# Antibody substitutions at the surface of a bacterial biotin carboxyl carrier protein

Target, the biotin carboxyl carrier protein subunit of a bacterial acetyl-CoA carboxylase: MGNLVSPLAGNVWKINVSVGDVVEMDDEVIILEALKMETPIYASDAGTVVKIAVKEGESVSEDQVLVVIE

Starting antibody Fv: VH: QVQLQQSRAELARPGASVKMSCKASGYDFTLAMIQWVKQRPGQALEWIGYIDFYNGATKNNQKFKDKATLTADKSSSTAYMQLSSLTSDDSAVYYCARKEVGGEYWGQGTTLTVSS VL: DIVLTQSPAILSVTPGDSVSLSCRASQSVNDSLHWYQQRSHESPRLLITYANILASGIPSRFSGNGSGTDFTLNINSVETEDFGMYFCQQTKKGPPTFGGGTKLEIK

Backbone model:
Amino acid sequence: MGNLVSPLAGNVWKINVSVGDVVEMDDEVIILEALKMETPIYASDAGTVVKIAVKEGESVSEDQVLVVIE
Amino acid sequence: QVQLQQSRAELARPGASVKMSCKASGYDFTLAMIQWVKQRPGQALEWIGYIDFYNGATKNNQKFKDKATLTADKSSSTAYMQLSSLTSDDSAVYYCARKEVGGEYWGQGTTLTVSS
Amino acid sequence: DIVLTQSPAILSVTPGDSVSLSCRASQSVNDSLHWYQQRSHESPRLLITYANILASGIPSRFSGNGSGTDFTLNINSVETEDFGMYFCQQTKKGPPTFGGGTKLEIK
């Protein structure tokens, strides 16, 4: 339960969930690009995706909320 | 051109430990994540885990939690994997790989032979 | 763990043939399915990432499709350098897992 935040500045490359998806710990949620590298962002706990706060192609900052999982 | 150079083949006895290396070099050699993969002859590839050089985080496949320890040395651009309590089931080729958007770089593999 | 079942196990073809290789997941992996080639005595090589995205430097005769549980790798007009092993990999559910492979061989 809670916010899934970006660990670094980067760009949203792929969003691999939709609102309503049930995720488990370590499920792939969003892939960021930073310095040409893929940075997968995994769910830290089980829950349901209630909001996706970013779009593919969007630049994000460290600690920016990406997805809300309850 | 990024290259991953892995350490030489290893021969070990059961019960021992080995530590193998994966050195990144080339034009764009900044390490972000190095993944490790096991390949036994005639079997599917198995994902062991990764190490994130940015923050030092590691994640292991639960199957390898007590088998493999992943570390890194940023100053030498080298990732390490230590395998402990070796058995014949650990005999395999081990690869390191670096993933980037749209591509991957793989090391040449390190062959480990564990014989009694 | 998610099981990936590849078929056929062996596919024998003549250069110039077009082929399709199948990968089926035991549960949905959305589009987090990747295809690798491994030639004899070589490291794996990424061909397709996220179901249908061609990896950098890979010829356009390779393509992928599918989503969820059923995925296909297509090779149009097989060339002699294409013979070898092909593996699928999923990265949606931890741990990432690989299929058992399809051997593409000359007939």

Binder residues are prefixed HC (heavy chain) or LC (light chain) and numbered sequentially along each chain; unprefixed residues belong to the target. The site combined strand residues, including W13, K14, E33, M37 and E38, with loop residues such as N16 and the acidic run D26, D27 and E28. The HC lay over the region around M37, and the LC faced K14, N16, D27 and E28.

All structures and binding effects were computed with a model rather than measured. Each step altered the parent, the best design up to that point.

## Step 1

LC D31→S with LC K93→L was predicted to be deleterious. LC D31 in CDR-L1 had formed a salt bridge with K14, and LC K93 in CDR-L3 another with D27. The uncharged replacements only grazed N16 and D27, respectively, so lost charge pairing probably explained the decline. The starting design remained the parent.

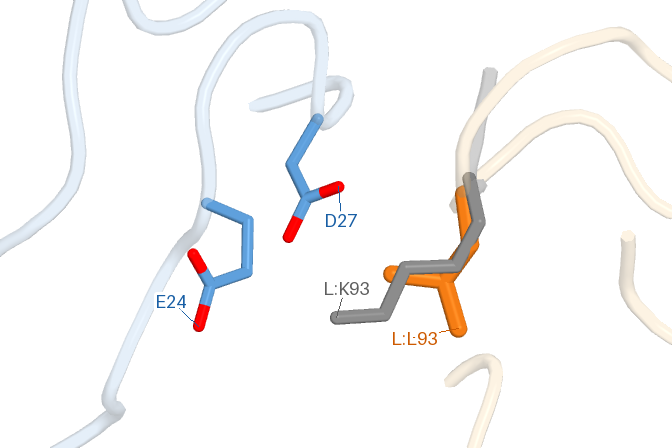
LC K93→L beside E24 and D27, with the old side chain gray, the new one orange and target residues blue. The close-ups each come from a single predicted structure, whose polar contacts are dashed; some don't hold up in repeat predictions, and the text doesn't count them.

## Step 2

HC R98→K with LC S32→E gave a far poorer predicted binder, with no reliable pose. In the parent, HC R98 in CDR-H3 rested on M37, while LC S32 hydrogen-bonded to N16 and E28. A larger, negative side chain beside E28 was a plausible cause, although the substitutions were not separated.

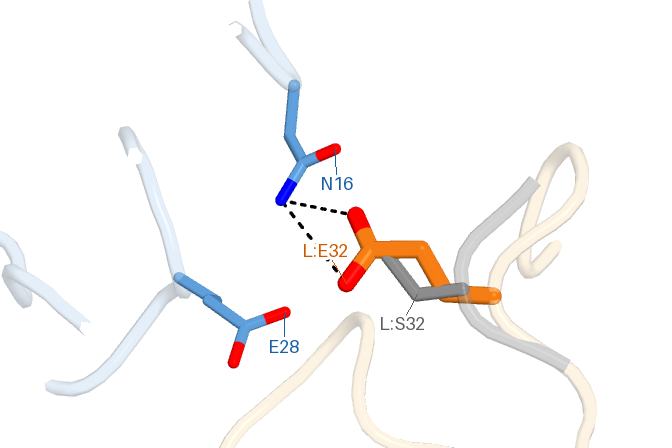
LC S32→E with N16 and E28.

## Step 3

HC K99→R with HC V101→L was predicted to be neutral and was not retained. Arginine added a salt bridge to the existing contact with E38, and LC I53 gained contact with W13. Leucine still lay against W13, E33 and E38 but lacked valine's backbone hydrogen bond to K36. Gains and losses may have cancelled.

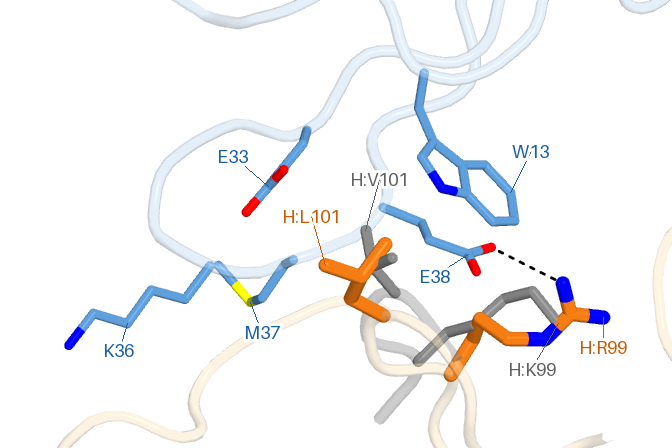
HC V101→L and HC K99→R among W13, E33, K36, M37 and E38.

## Step 4

HC D28→G with LC Y50→L was less likely to bind, by the model, and its pose was uncertain. HC D28 had no persistent contact, whereas LC Y50 in CDR-L2 had covered W13, K14, E28 and I31 and hydrogen-bonded to E28. Leucine offers neither a ring nor a hydroxyl, making it the likelier cause.

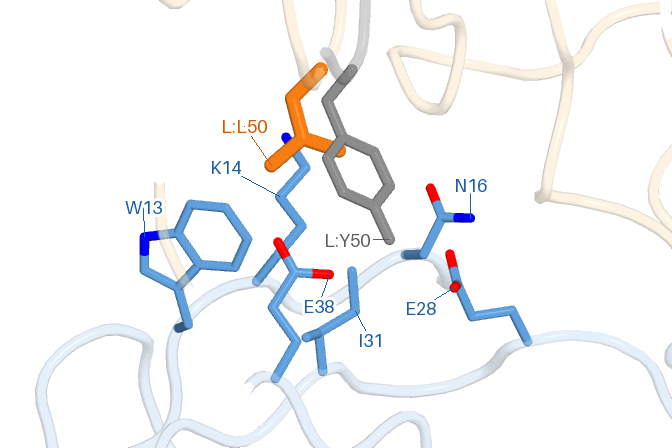
LC Y50→L with W13, K14, E28 and I31.

## Step 5

LC N30→A with LC K93→V was predicted to be damaging, and the model could not place the antibody with confidence. Alanine could not reproduce the hydrogen bond from LC N30 to the N16 backbone, nor valine the salt bridge to D27. Either loss could have contributed.

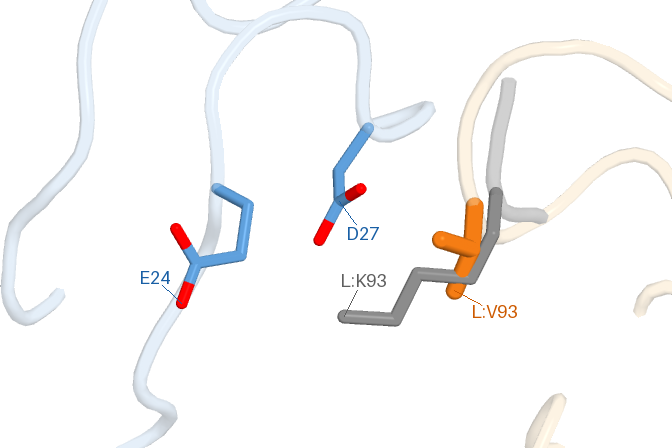
LC K93→V near E24 and D27.

## Step 6

HC D52→T with HC V101→I was predicted to be beneficial and became the parent. HC 52 in CDR-H2 had no lasting contact in either form. Isoleucine preserved valine's packing on W13, E33 and E38 and its backbone bond to K36. New contacts joined HC Y54 to P7, LC I53 to W13, and the HC K99 backbone to that of E38. The extra carbon may have improved the fit, although removing an aspartate could also have helped against this acidic target.

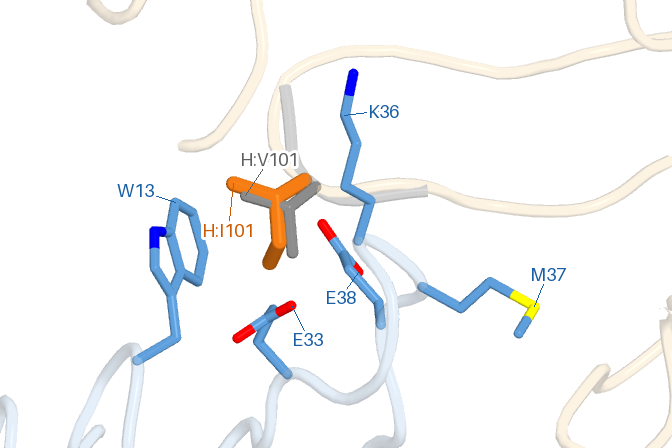
HC V101→I among W13, E33, K36, M37 and E38.

## Step 7

HC L31→N with HC I101→V was predicted to be strongly deleterious. In CDR-H1, leucine's contact with L35 gave way to an asparagine contact with L8, while HC Y54 gained T39. Valine kept the same partners as isoleucine. A polar amide among leucines and a smaller side chain against W13 may both have been costly.

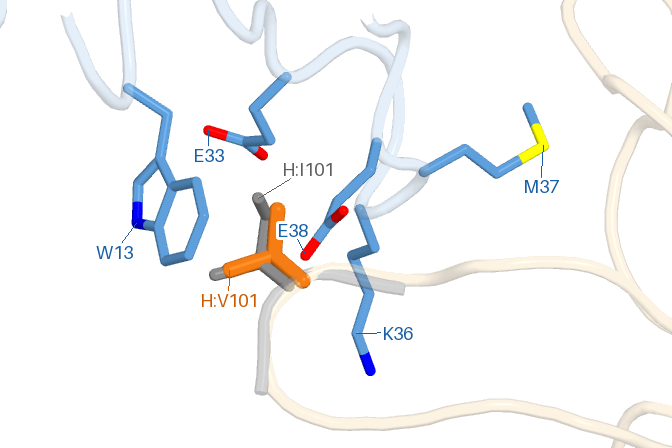
HC I101→V among W13, E33, K36, M37 and E38.

## Step 8

HC L31→S with LC S32→K was much less likely to bind, by the model, and yielded no dependable pose. Serine offered little to replace leucine's packing on L35. Lysine stood where LC S32 had bonded to N16 and E28. Since both charges had now fared poorly at LC 32, bulk may have mattered, though neither was tested alone.

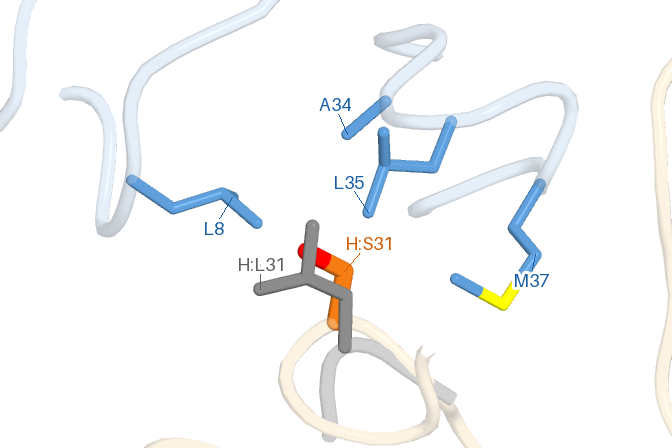
HC L31→S with L8, A34, L35 and M37.

## Step 9

HC Y50→L with LC N30→D produced a far poorer predicted binder. Leucine retained the CDR-H2 contact with Y42, but the aspartate, replacing an asparagine that by now only brushed N16, approached the like-charged D21. LC S32 lost both hydrogen bonds and LC Y50 its packing on E28. This disruption apparently outweighed new contacts of HC K59 with Y42 and HC I101 with K36.

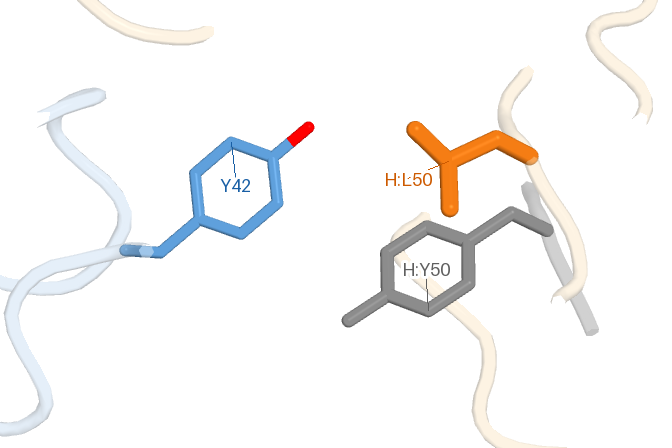
HC Y50→L beside Y42.

## Step 10

HC I101→N with LC D31→E was predicted to be severely damaging. Glutamate maintained the salt bridge to K14. Asparagine lay against E33 and K36 but left W13 and E38, and the backbone bond between HC K99 and E38 disappeared. The loss of nonpolar packing on the tryptophan was the more plausible explanation.

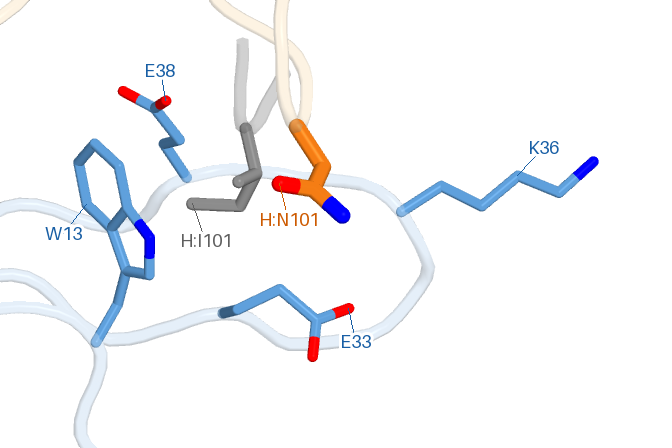
HC I101→N with W13, E33, K36 and E38.

## Step 11

HC I101→T with LC K92→N was also predicted to be strongly deleterious. Threonine still touched W13 and added a hydrogen bond to E33, but no longer packed on E38. Asparagine kept only the backbone pairing with E28, losing lysine's other bonds to the N16 and E28 backbones. HC K99 lost its backbone bond and LC K93 its packing on D27, while HC L31 gained A34. The new hydrogen bond evidently could not offset these losses.

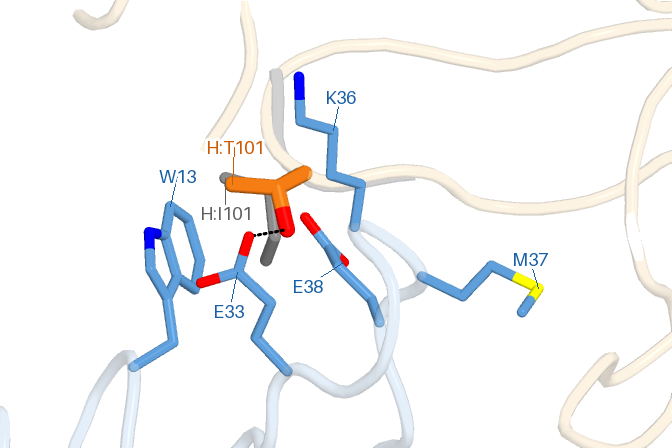
HC I101→T among W13, E33, K36, M37 and E38.

## Step 12

HC Y54→L with HC R98→K gave a poorer predicted binder. The CDR-H2 tyrosine had lain across P7 and L8, whereas leucine held no stable contact, perhaps for lack of reach. Lysine still packed on M37. HC L31 gained A34, but the HC K99 backbone bond to E38 was lost.

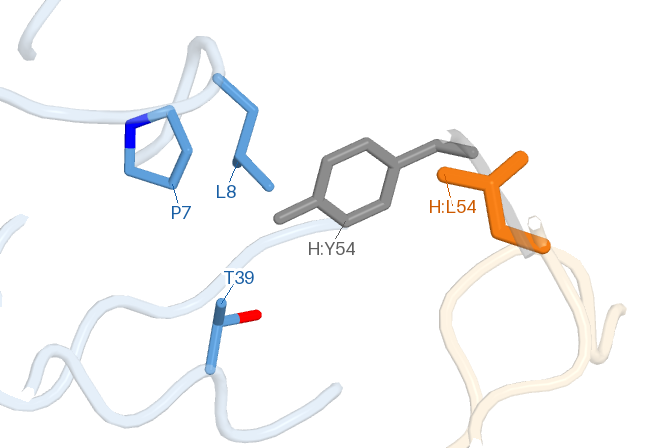
HC Y54→L with P7, L8 and T39.

## Step 13

HC F29→V with HC L31→Y was predicted to be advantageous and was carried forward as the parent. HC 29 had no sustained target contact before or after. Tyrosine at HC 31 extended the packing from L35 alone to L8, A34 and L35. Broader coverage of this nonpolar patch probably helped, although an indirect effect of HC V29 on the loop could not be excluded.

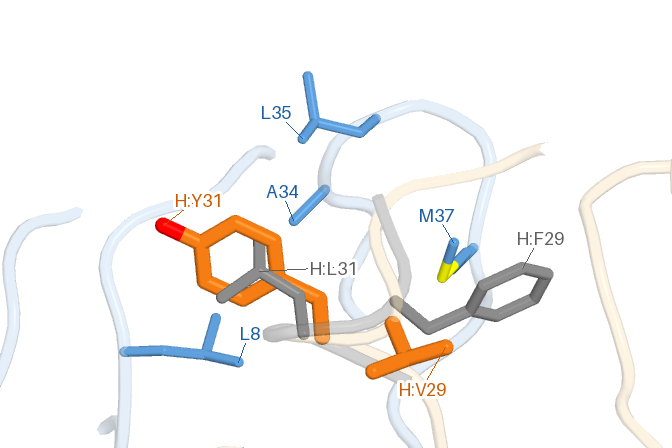
HC L31→Y and HC F29→V, shown with L8, A34, L35 and M37.

## Step 14

HC G103→S with LC N30→D was far less likely to bind, by the model. HC 103 remained without regular contact, and LC 30 still only skimmed N16. As in step 9, however, LC S32 lost both hydrogen bonds and LC Y50 its packing on E28. The new aspartate or a less flexible CDR-H3 may have shifted the interface.

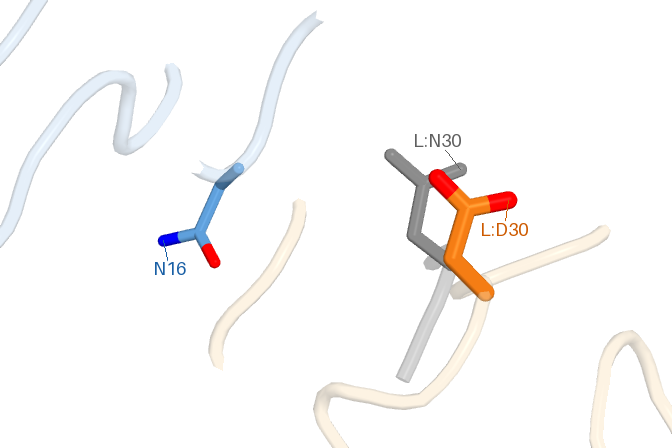
LC N30→D beside N16.

## Step 15

HC Y50→D with LC K93→F was predicted to be highly damaging. Aspartate exchanged packing on Y42 for a hydrogen bond, and phenylalanine scarcely reached D27, forfeiting the salt bridge. The LC S32 bonds and the LC Y50 packing on E28 vanished again. New contacts from HC K59, HC I101 and the LC G94 backbone apparently did not compensate.

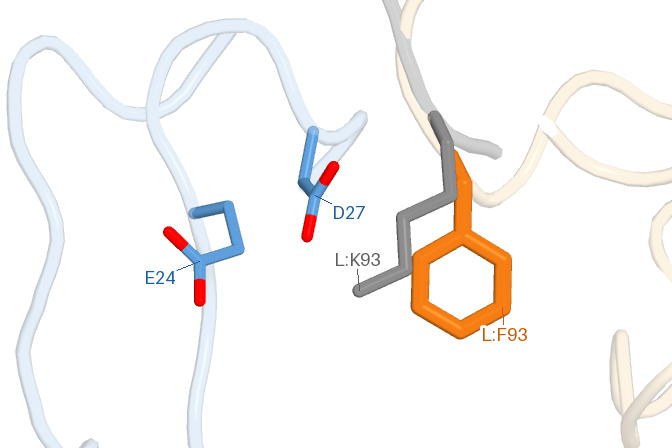
LC K93→F near E24 and D27.

## Step 16

LC N30→D with LC P95→N was predicted to be tolerated, with no clear change, and the parent was kept. LC 30 stayed marginal to N16, and LC 95 made no consistent contact. LC S32 lost its bond to N16 but kept that to E28, and HC A32 gained M37. The aspartate was therefore not invariably harmful, suggesting that its partner substitutions mattered in steps 9 and 14.

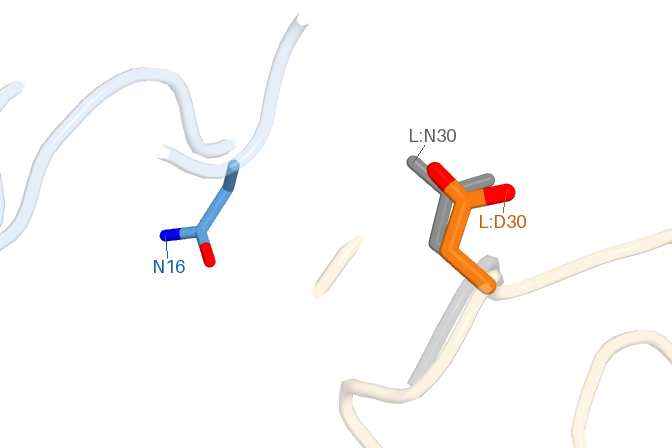
LC N30→D with N16.

## Step 17

HC E100→R with LC D31→Q resulted in a much poorer predicted binder. Both residues at HC 100 made only glancing contact with K36, M37 and E38. Glutamine abolished the salt bridge to K14, while HC Y27 left M37 and HC Y54 left P7. The lost salt bridge and the charge reversal in CDR-H3 could each have contributed.

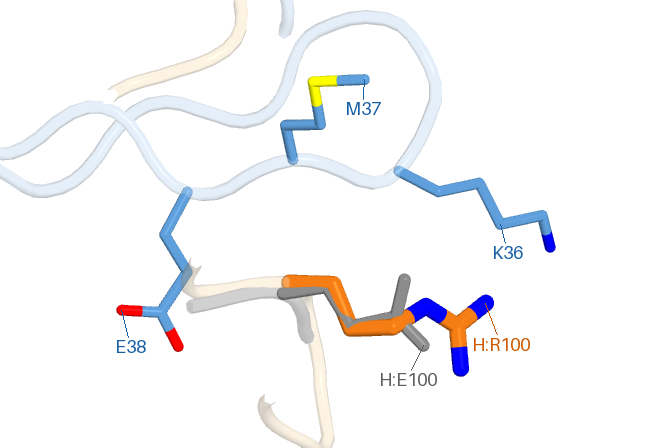
HC E100→R near K36, M37 and E38.

## Step 18

HC K99→R with LC K92→R was predicted to be deleterious. The arginines added salt bridges to E38 and D27, respectively. However, LC 92 lost its bond to the N16 backbone, LC S32 its bond to N16, and LC Y50 its packing on E28 and I31. Because HC K99→R had been tolerated in step 3, the bulkier LC R92 was the likelier source of disturbance.

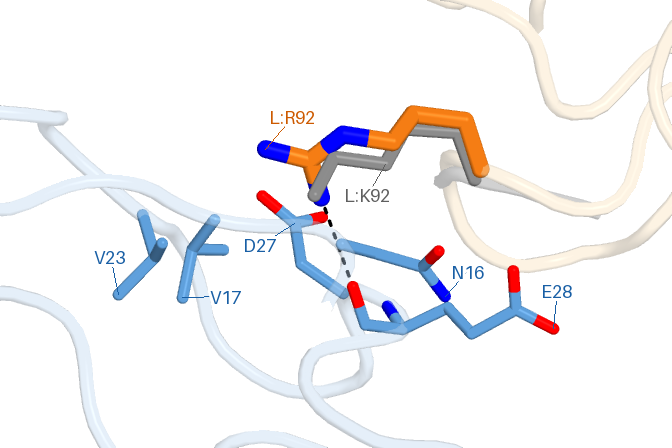
LC K92→R with N16, V17, V23, D27 and E28.

## The final design and what the target favors

The best design came from step 13 and carried HC F29→V, HC L31→Y, HC D52→T and HC V101→I. It was a far better predicted binder than the start, although its interface was modelled with only moderate confidence.

Final sequence: VH: QVQLQQSRAELARPGASVKMSCKASGYDVTYAMIQWVKQRPGQALEWIGYITFYNGATKNNQKFKDKATLTADKSSSTAYMQLSSLTSDDSAVYYCARKEIGGEYWGQGTTLTVSS VL: DIVLTQSPAILSVTPGDSVSLSCRASQSVNDSLHWYQQRSHESPRLLITYANILASGIPSRFSGNGSGTDFTLNINSVETEDFGMYFCQQTKKGPPTFGGGTKLEIK

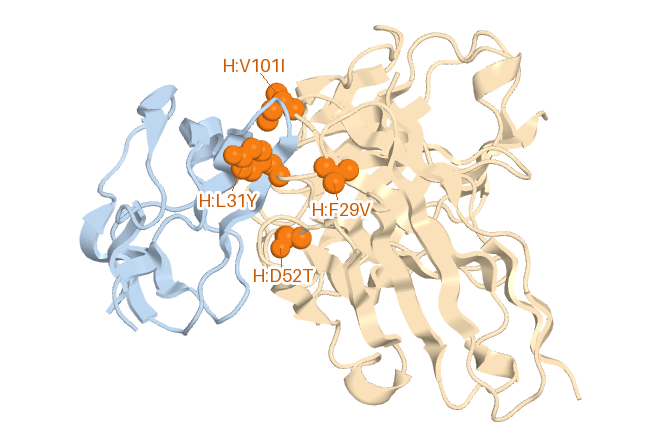
The final complex, with the target pale blue, the binder pale orange and side chains that differ from the start as orange spheres.

Because substitutions came in pairs, preferences at single positions remained inferences. On the HC, the predictions favored nonpolar coverage: isoleucine at HC 101 against W13, E33 and E38, and tyrosine at HC 31 over L8, A34 and L35. They also favored keeping HC Y54 on P7 and L8, and HC Y50 on Y42.

On the LC, they favored an acid at LC 31 for K14, lysine at LC 93 for D27, and an intact network around E28, formed by the small LC S32, the aromatic LC Y50, LC T91 and LC K92. They disfavored small or polar residues at HC 31 and HC 101, long charged residues at LC 32, and uncharged replacements at LC 31 and LC 93. Extra salt bridges brought no predicted benefit when existing packing or hydrogen bonds were lost alongside them.